Designing a minibinder against a ribosomal subunit interface protein

The target was a ribosomal subunit interface protein from the Parcubacteria group, or possibly one domain of it. Its site comprised the N-terminal strand, the loop and helix that followed, and a nearby region rich in basic residues.

Target sequence: MRVVIKGKNTLLTPPIKKYIEQKLIRPTEKLLGGRAQEDVLLELELARTTRHHRKGQVWFAEANLKLGKHLIRAEHEGEGPHEVIDLVENELTREIKSFKERSKTKEIRGARKLKRMLKRV

Starting binder, 75 residues: MKITYEYQGLLLSNPKNGLYLYPQPDSEDGKKTVYKVYDEKTDKYFQTKSYKKADKVFKKLAKKSNAPLKKEPIN

Backbone model:
Amino acid sequence: MRVVIKGKNTLLTPPIKKYIEQKLIRPTEKLLGGRAQEDVLLELELARTTRHHRKGQVWFAEANLKLGKHLIRAEHEGEGPHEVIDLVENELTREIKSFKERSKTKEIRGARKLKRMLKRV
Amino acid sequence: MKITYEYQGLLLSNPKNGLYLYPQPDSEDGKKTVYKVYDEKTDKYFQTKSYKKADKVFKKLAKKSNAPLKKEPIN
């Protein structure tokens, strides 16, 4: 898995890098398992916004996970860097699990069709 | 696994001593720039709207650490 992390209008400090690694990178790699090939790209962004319409909503985070032709995207705004990372983690995790369940369901439907075709009764 | 970090706007760095100077939008007026001198050993910032002051503080902190002063190109 290739990972690109962008800091916009902010420094990615060592504590923030560690938090991103623990919340976004390692959990994603673990969820992907054997699908974490070299052609998998995880693009992450953490940013301070230049202006906002809501008081205190000055942080933005985004994740783009490319799995061959499939793209999983999550993005959130928030009042702090840890908050927006947590929100993106929650959405990204849910989307990866949903993707895996759709793939597993397709395999099960294929097996069920074959099983029905082989039944004598 | 390959991890790449990309930064926008880093102006000066002394990585051996964990010192960085960078701009950030002002939280009250996003059109204005605040310059931050970050010390990763203490996880603390010095900030000012004056680049000249930020540059002076950065160089003073870097000099105390016995590391040579360097101006890094951004990217």
């Amino acid at each position: 898995m290739r990972v690109v992390i962008k800091g916009k209008n902010t420094l990615l400090t060592p504590p923030i890098k560690k938090y991103i690694e623990q919340k976004l990178i390692r959990p994603t790699e673990k969820l992907l398992g054997g699908r974490a090939q070299e052609d998998v790209l995880l693009e992450l962004e953490l940013a301070r916004t230049t202006r906002h319409h809501r008081k205190g909503q000055v942080w933005f985070a985004e994740a783009n996970l490319k799995l061959g032709k499939h793209l999983i995207r999550a993005e959130h705004e928030g009042e702090g860097p840890h908050e927006v990372i947590d929100l993106v983690e929650n959405e990204l995790t849910r989307e990866i699990k949903s993707f895996k369940e759709r793939s597993k369901t397709k395999e099960i439907r294929g097996a069920r069709k074959l099983k029905r075709m082989l039944k004598r009764v | 696994m390959k991890i790449t970090y990309e930064y926008q706007g880093l102006l000066l760095s002394n990585p051996k001593n964990g010192l960085y100077l960078y701009p950030q939008p002002d939280s009250e007026d996003g059109k204005k720039t605040v310059y931050k001198v970050y010390d990763e050993k203490t996880d603390k910032y010095f900030q000012t709207k004056s680049y000249k002051k930020a540059d002076k503080v950065f160089k003073k902190l870097a000099k105390k650490s016995n590391a040579p002063l360097k101006k890094e190109p951004i990217n």

All structures were modelled, and every binding outcome was predicted from them rather than measured.

At the start, the binder's first strand paired with the target's through backbone hydrogen bonds. Binder Tyr7, Tyr20, Tyr22 and Tyr38 gathered around target Leu11. Below, substitutions and unqualified residues belong to the binder, and each step was made on, and compared with, the running best.

Step 1, Thr4→Val with Tyr22→Met, left predicted binding about the same. Val4 kept the backbone hydrogen bonds to target Val3 and Ile5, which needed no side-chain hydroxyl. Met22 still lay against target Thr10 and Leu11 and also reached target Asn9. The starting design remained the running best.

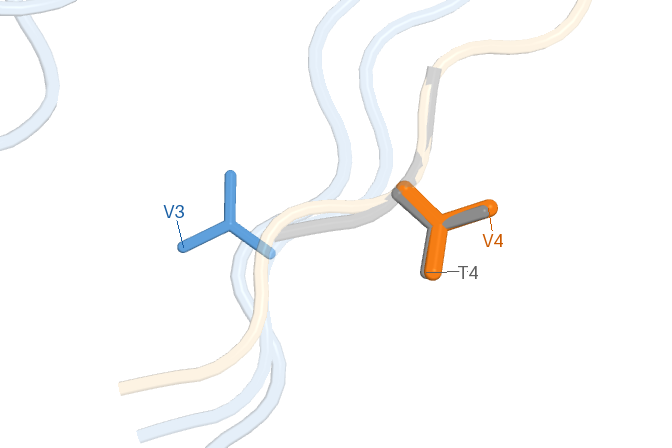
Thr4→Val beside target Val3, with the old side chain gray, the new one orange and the target blue. Only one of the repeated predictions is pictured each time, with dashes for its possible hydrogen bonds; the text goes by what most predictions agree on, which may be fewer bonds.

Step 2 combined Glu6→Tyr, Tyr7→Ser and Lys36→Gln and was predicted to impair binding. No reliable complex emerged. Tyr7 had contacted target Leu11 and Leu12 and hydrogen-bonded to target Leu12 and Lys17, a span probably beyond a small serine. Any relief of the repulsion between Lys36 and target Arg48 apparently fell short.

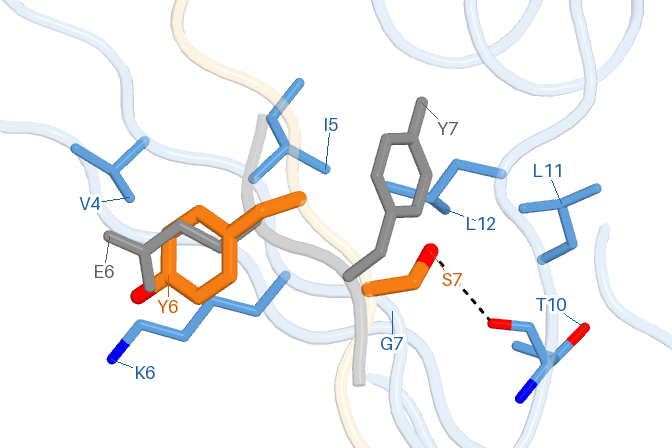
Glu6→Tyr and Tyr7→Ser with target Val4, Leu11 and Leu12.

With Glu6→Gly, Tyr7→Trp and Ser27→Thr in step 3, predicted binding was weaker, and the binder's placement was uncertain. Glycine may have loosened the paired strand where Glu6 had rested on target Val4, and tryptophan lacked the hydroxyl of Tyr7.

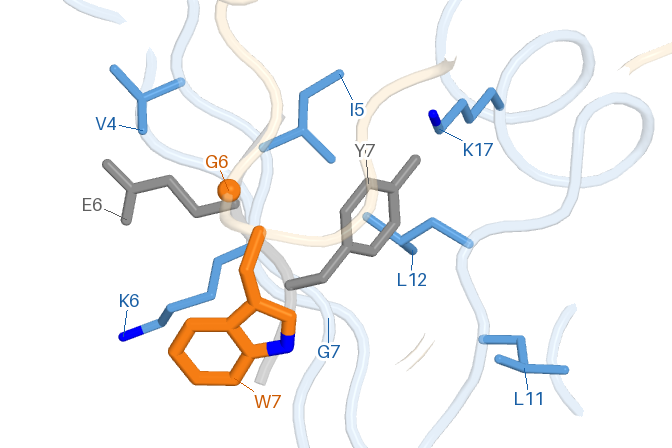
Glu6→Gly and Tyr7→Trp with target Val4, Leu11, Leu12 and Lys17.

Step 4 made Tyr22→Phe and Tyr38→Phe, and the predicted effect was negative. Both tyrosines had touched target Leu11, with target Thr10 beside Tyr22 and target Thr13 beside Tyr38. Only their hydroxyls were removed, yet the binder lost its well-defined position, which those contacts did not explain.

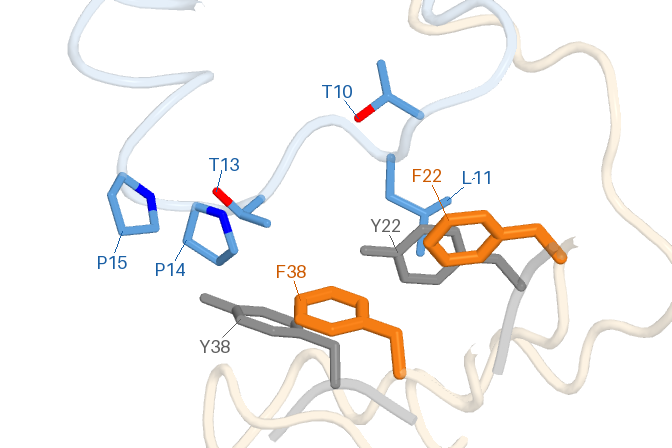
Tyr22→Phe and Tyr38→Phe with target Thr10, Leu11 and Thr13.

Step 5, Tyr5→Trp with Gln24→Glu, was predicted to improve binding. Tyr5 had touched target Ile5 and Lys17, and the larger indole also reached target Leu12, Ile20 and Glu21, apparently filling the space between strand and helix. Glu24 kept a hydrogen bond to target Thr10 and replaced the one to target Arg48 with a salt bridge. Either substitution could have supplied the gain, and both entered the running best.

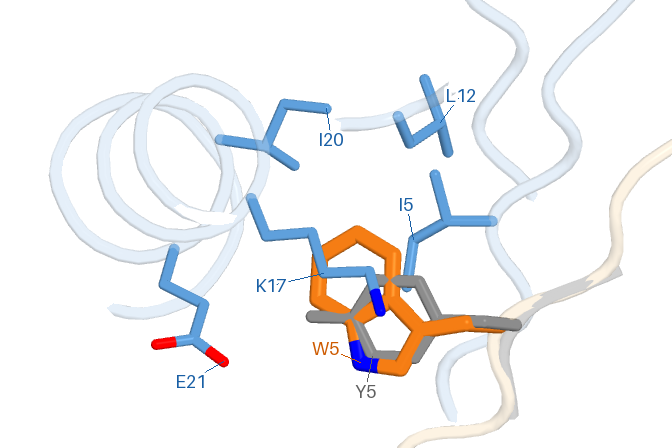
Tyr5→Trp among target Ile5, Leu12, Lys17, Ile20 and Glu21.

Tyr22→Ser and Lys31→Asp, in step 6, were predicted to diminish binding greatly. The variant had no dependable bound structure. Serine probably could not cover target Thr10 and Leu11 as the ring had, and the contact of Lys31 with target His53 may also have suffered.

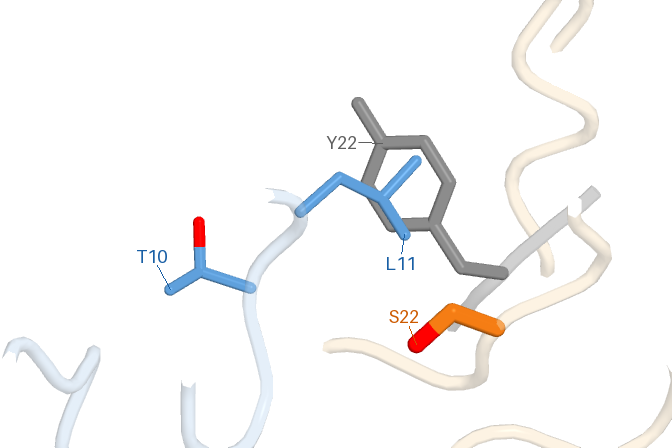
Tyr22→Ser beside target Thr10 and Leu11.

The step 7 variant, with Glu28→Pro and Glu40→Trp, was expected to be a much weaker binder. Glu28 had only grazed target Arg54 and Lys55, while Glu40 had rested on target Pro14. Proline might have distorted its loop, or tryptophan crowded the interface, but the model was too uncertain to tell.

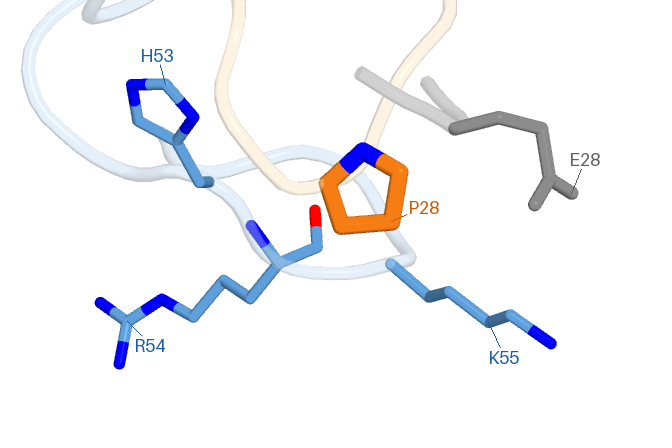
Glu28→Pro, laid onto the earlier design's pose, near target His53, Arg54 and Lys55.

After Trp5→Tyr, Leu10→Ile and Glu24→Asp in step 8, predicted binding was far weaker, with no settled arrangement of the chains. Leu10 had been marginal to the interface. Likelier causes were the smaller ring at position 5 and a shorter acid that may not have reached both target Thr10 and Arg48.

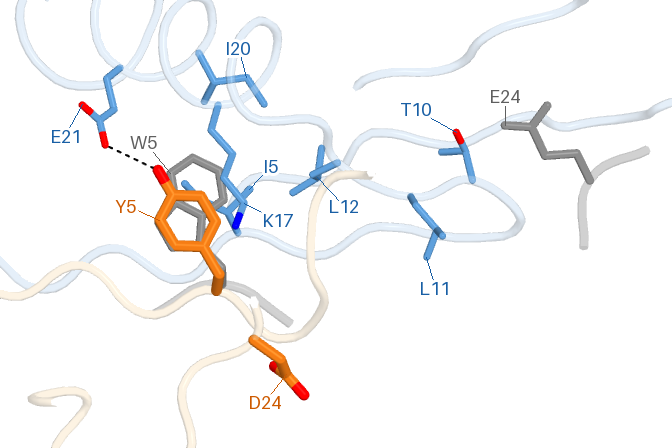
Trp5→Tyr and Glu24→Asp with target Ile5, Thr10, Leu12 and Ile20.

Step 9 introduced Ser27→Asp and Glu72→Gln, and the predicted effect was positive. Asp27 kept the backbone hydrogen bond to target Gly56 and added a salt bridge to target Arg48 and a hydrogen bond to target Gln57. Position 72 had no lasting target contact before or after, so a second acid near the arginine was the likelier cause, though it was not tested alone. Both substitutions were carried forward.

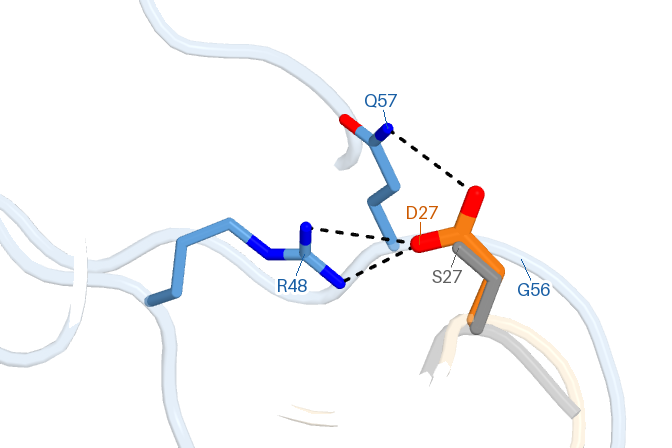
Ser27→Asp with target Arg48, Gly56 and Gln57.

In step 10, Glu6→Trp, Tyr22→Trp and Glu24→Ser were predicted to impair binding severely. The binder could not be placed reliably. Serine removed the charge that had paired with target Arg48, and the bulky indoles may have fitted poorly against target Val4, Lys6 and Leu11.

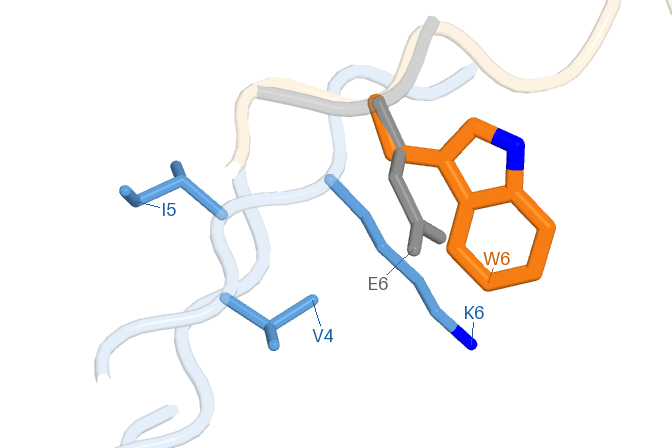
Glu6→Trp beside target Val4, Ile5 and Lys6.

Step 11 brought Thr4→Glu, Asn14→Ser and Tyr51→Lys, together predicted to boost binding. Glu4 preserved the backbone pairing with target Val3 and Ile5 and added a salt bridge across the strands to target Arg2. That charge pair plausibly drove the gain, since positions 14 and 51 made no persistent target contact. Elsewhere, Asp27 traded its backbone hydrogen bond with target Gly56 for one with target His52. All three substitutions joined the running best.

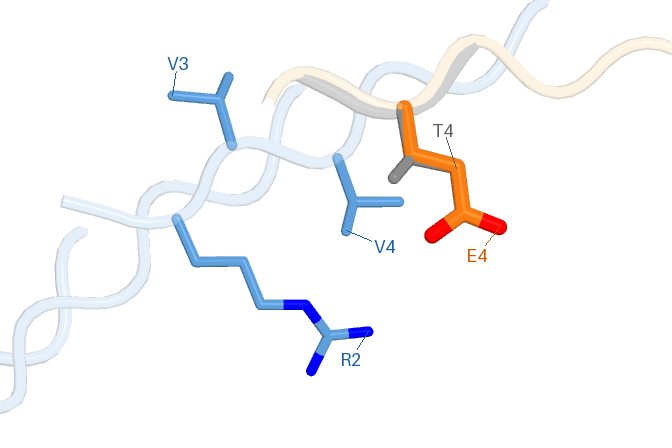
Thr4→Glu beside target Arg2, Val3 and Val4.

For Glu4→Ile with Glu24→Asp, in step 12, the predicted effect was strongly negative. No trustworthy complex was obtained, but isoleucine could not have kept the salt bridge to target Arg2, and the shorter acid may have strained the one to target Arg48.

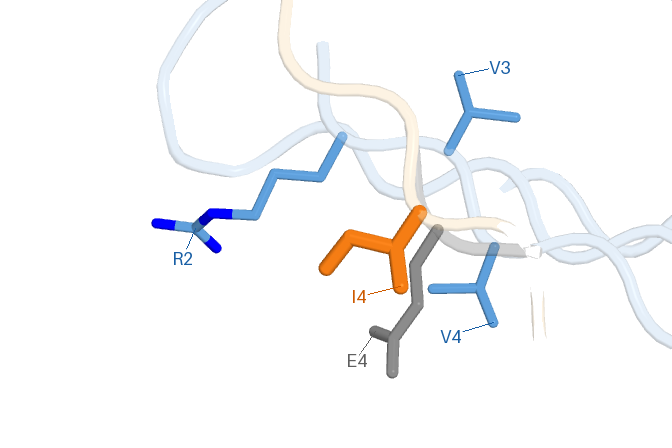
Glu4→Ile beside target Arg2, Val3 and Val4.

Step 13 paired Glu6→Tyr with Tyr7→Ala, and predicted binding was much weaker. Tyr6 retained the strand pairing and the contact with target Val4 but lost target Lys6. In the running best, Tyr7 lay against target Gly7, Thr10 and Leu11, whereas alanine scarcely reached that loop. Intact backbone pairing thus seemed unable to make up for lost side-chain contacts.

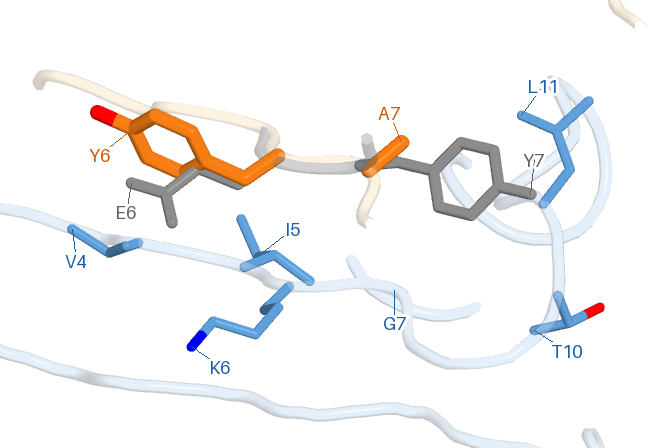
Glu6→Tyr and Tyr7→Ala with target Val4, Lys6, Thr10 and Leu11.

Trp5→Tyr and Glu6→Tyr, in step 14, gave what was expected to be a far weaker binder. Its position on the target was unresolved. The smaller ring probably filled less of the space by target Leu12 and Ile20, while position 6 gave up its negative charge beside target Lys6.

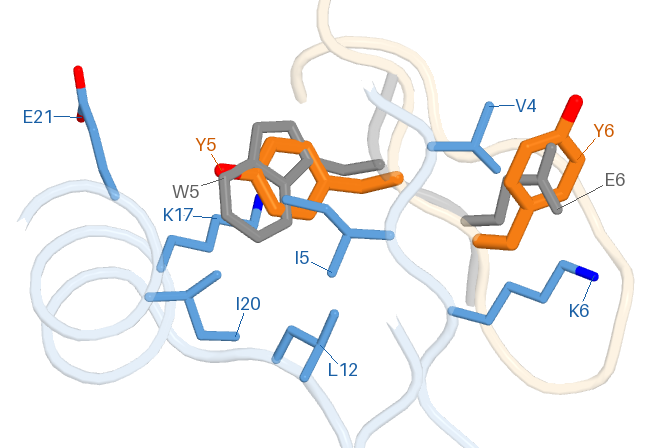
Trp5→Tyr and Glu6→Tyr with target Ile5, Lys6, Leu12 and Ile20.

Step 15 combined Glu4→Gly, Glu6→Asp and Tyr22→Leu and was predicted to diminish binding sharply. The modelled complex was unreliable. Glycine and aspartate generally suit strands poorly and may have destabilized the pairing. Target Arg2 also lost its acidic partner, and target Leu11 a neighbouring ring.

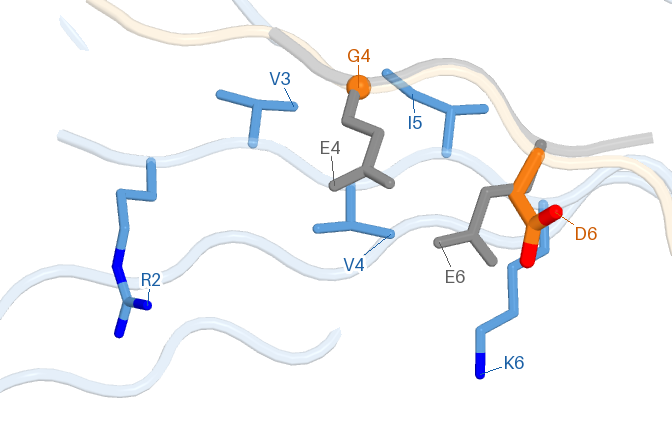
Glu4→Gly and Glu6→Asp with target Arg2, Val4 and Lys6.

In step 16, Glu6→Asn and Gly30→Gln made predicted binding far weaker. Asn6 held the backbone hydrogen bonds but no longer lay against target Val4 and Lys6, suggesting that glutamate's length and charge mattered. Gln30 gained contact with target Thr50 and a hydrogen bond to target Gly56, although replacing a loop glycine may have carried its own cost.

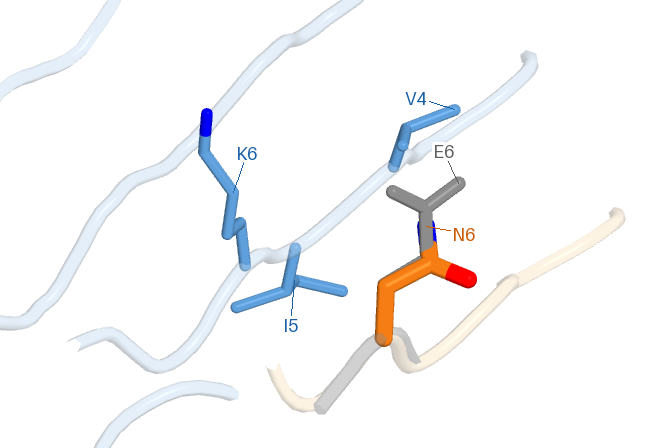
Glu6→Asn beside target Val4, Ile5 and Lys6.

Step 17, with Trp5→Tyr, Tyr7→Ala and Glu24→Asp, was predicted to impair binding greatly, and it yielded no clear binding mode. All three side chains shrank, probably loosening the fit at the target's helix, its Leu11 loop and its Arg48 together.

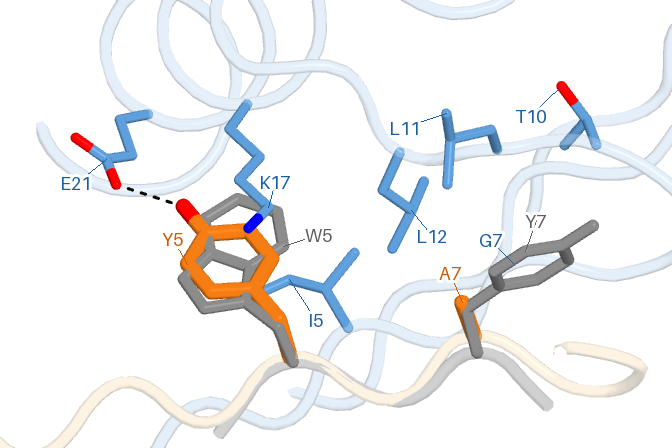
Trp5→Tyr and Tyr7→Ala with target Ile5, Leu11, Leu12 and Lys17.

Step 18 made Tyr22→Phe and Asn75→Trp, and the predicted effect was strongly negative. Phe22 kept the contacts with target Thr10 and Leu11, and neither residue at position 75 engaged the target consistently. Tyr7 shifted toward target Leu12 and Lys17, and Asp27 lost its hydrogen bond to target His52, but these changes did not clearly explain so large a drop.

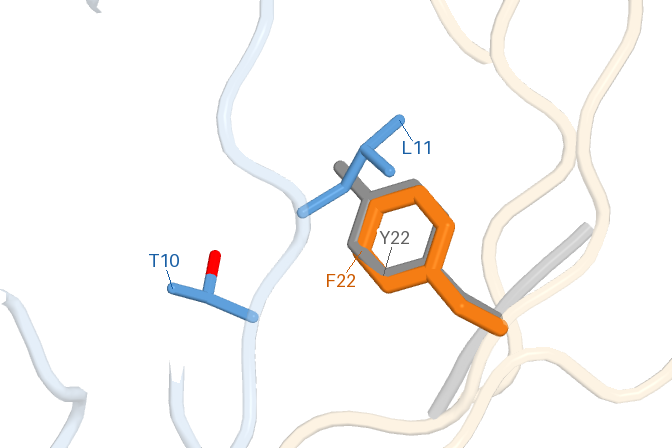
Tyr22→Phe beside target Thr10 and Leu11.

The overall best was the design from step 11, carrying Thr4→Glu, Tyr5→Trp, Asn14→Ser, Gln24→Glu, Ser27→Asp, Tyr51→Lys and Glu72→Gln. Its interface was modelled with confidence, and its predicted binding was far stronger than that of the starting design.

Final sequence: MKIEWEYQGLLLSSPKNGLYLYPEPDDEDGKKTVYKVYDEKTDKYFQTKSKKKADKVFKKLAKKSNAPLKKQPIN

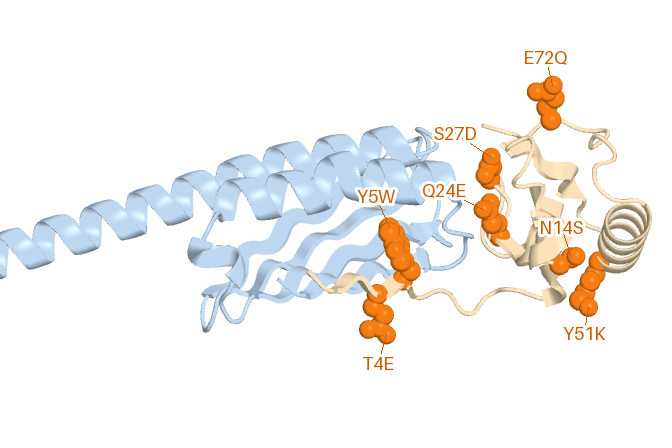
The whole final complex, with the target pale blue, the binder pale orange and the side chains that differ from the start as orange spheres.

Against this target, the predictions favored a paired binder strand with glutamates at positions 4 and 6, facing target Arg2 and Lys6, and a tryptophan at position 5 between the target's strand and helix. They also favored keeping tyrosines at positions 7, 22 and 38, alongside the untested Tyr20, around target Leu11, although methionine at 22 was tolerated in one variant. Near target Arg48, they preferred the acids Glu24 and Asp27.

Because substitutions always came in groups, each preference remained an inference. The predictions argued against replacing Glu6 or Tyr7, shrinking Trp5 or Glu24, putting glycine in the paired strand, and treating phenylalanine as a safe stand-in for Tyr22.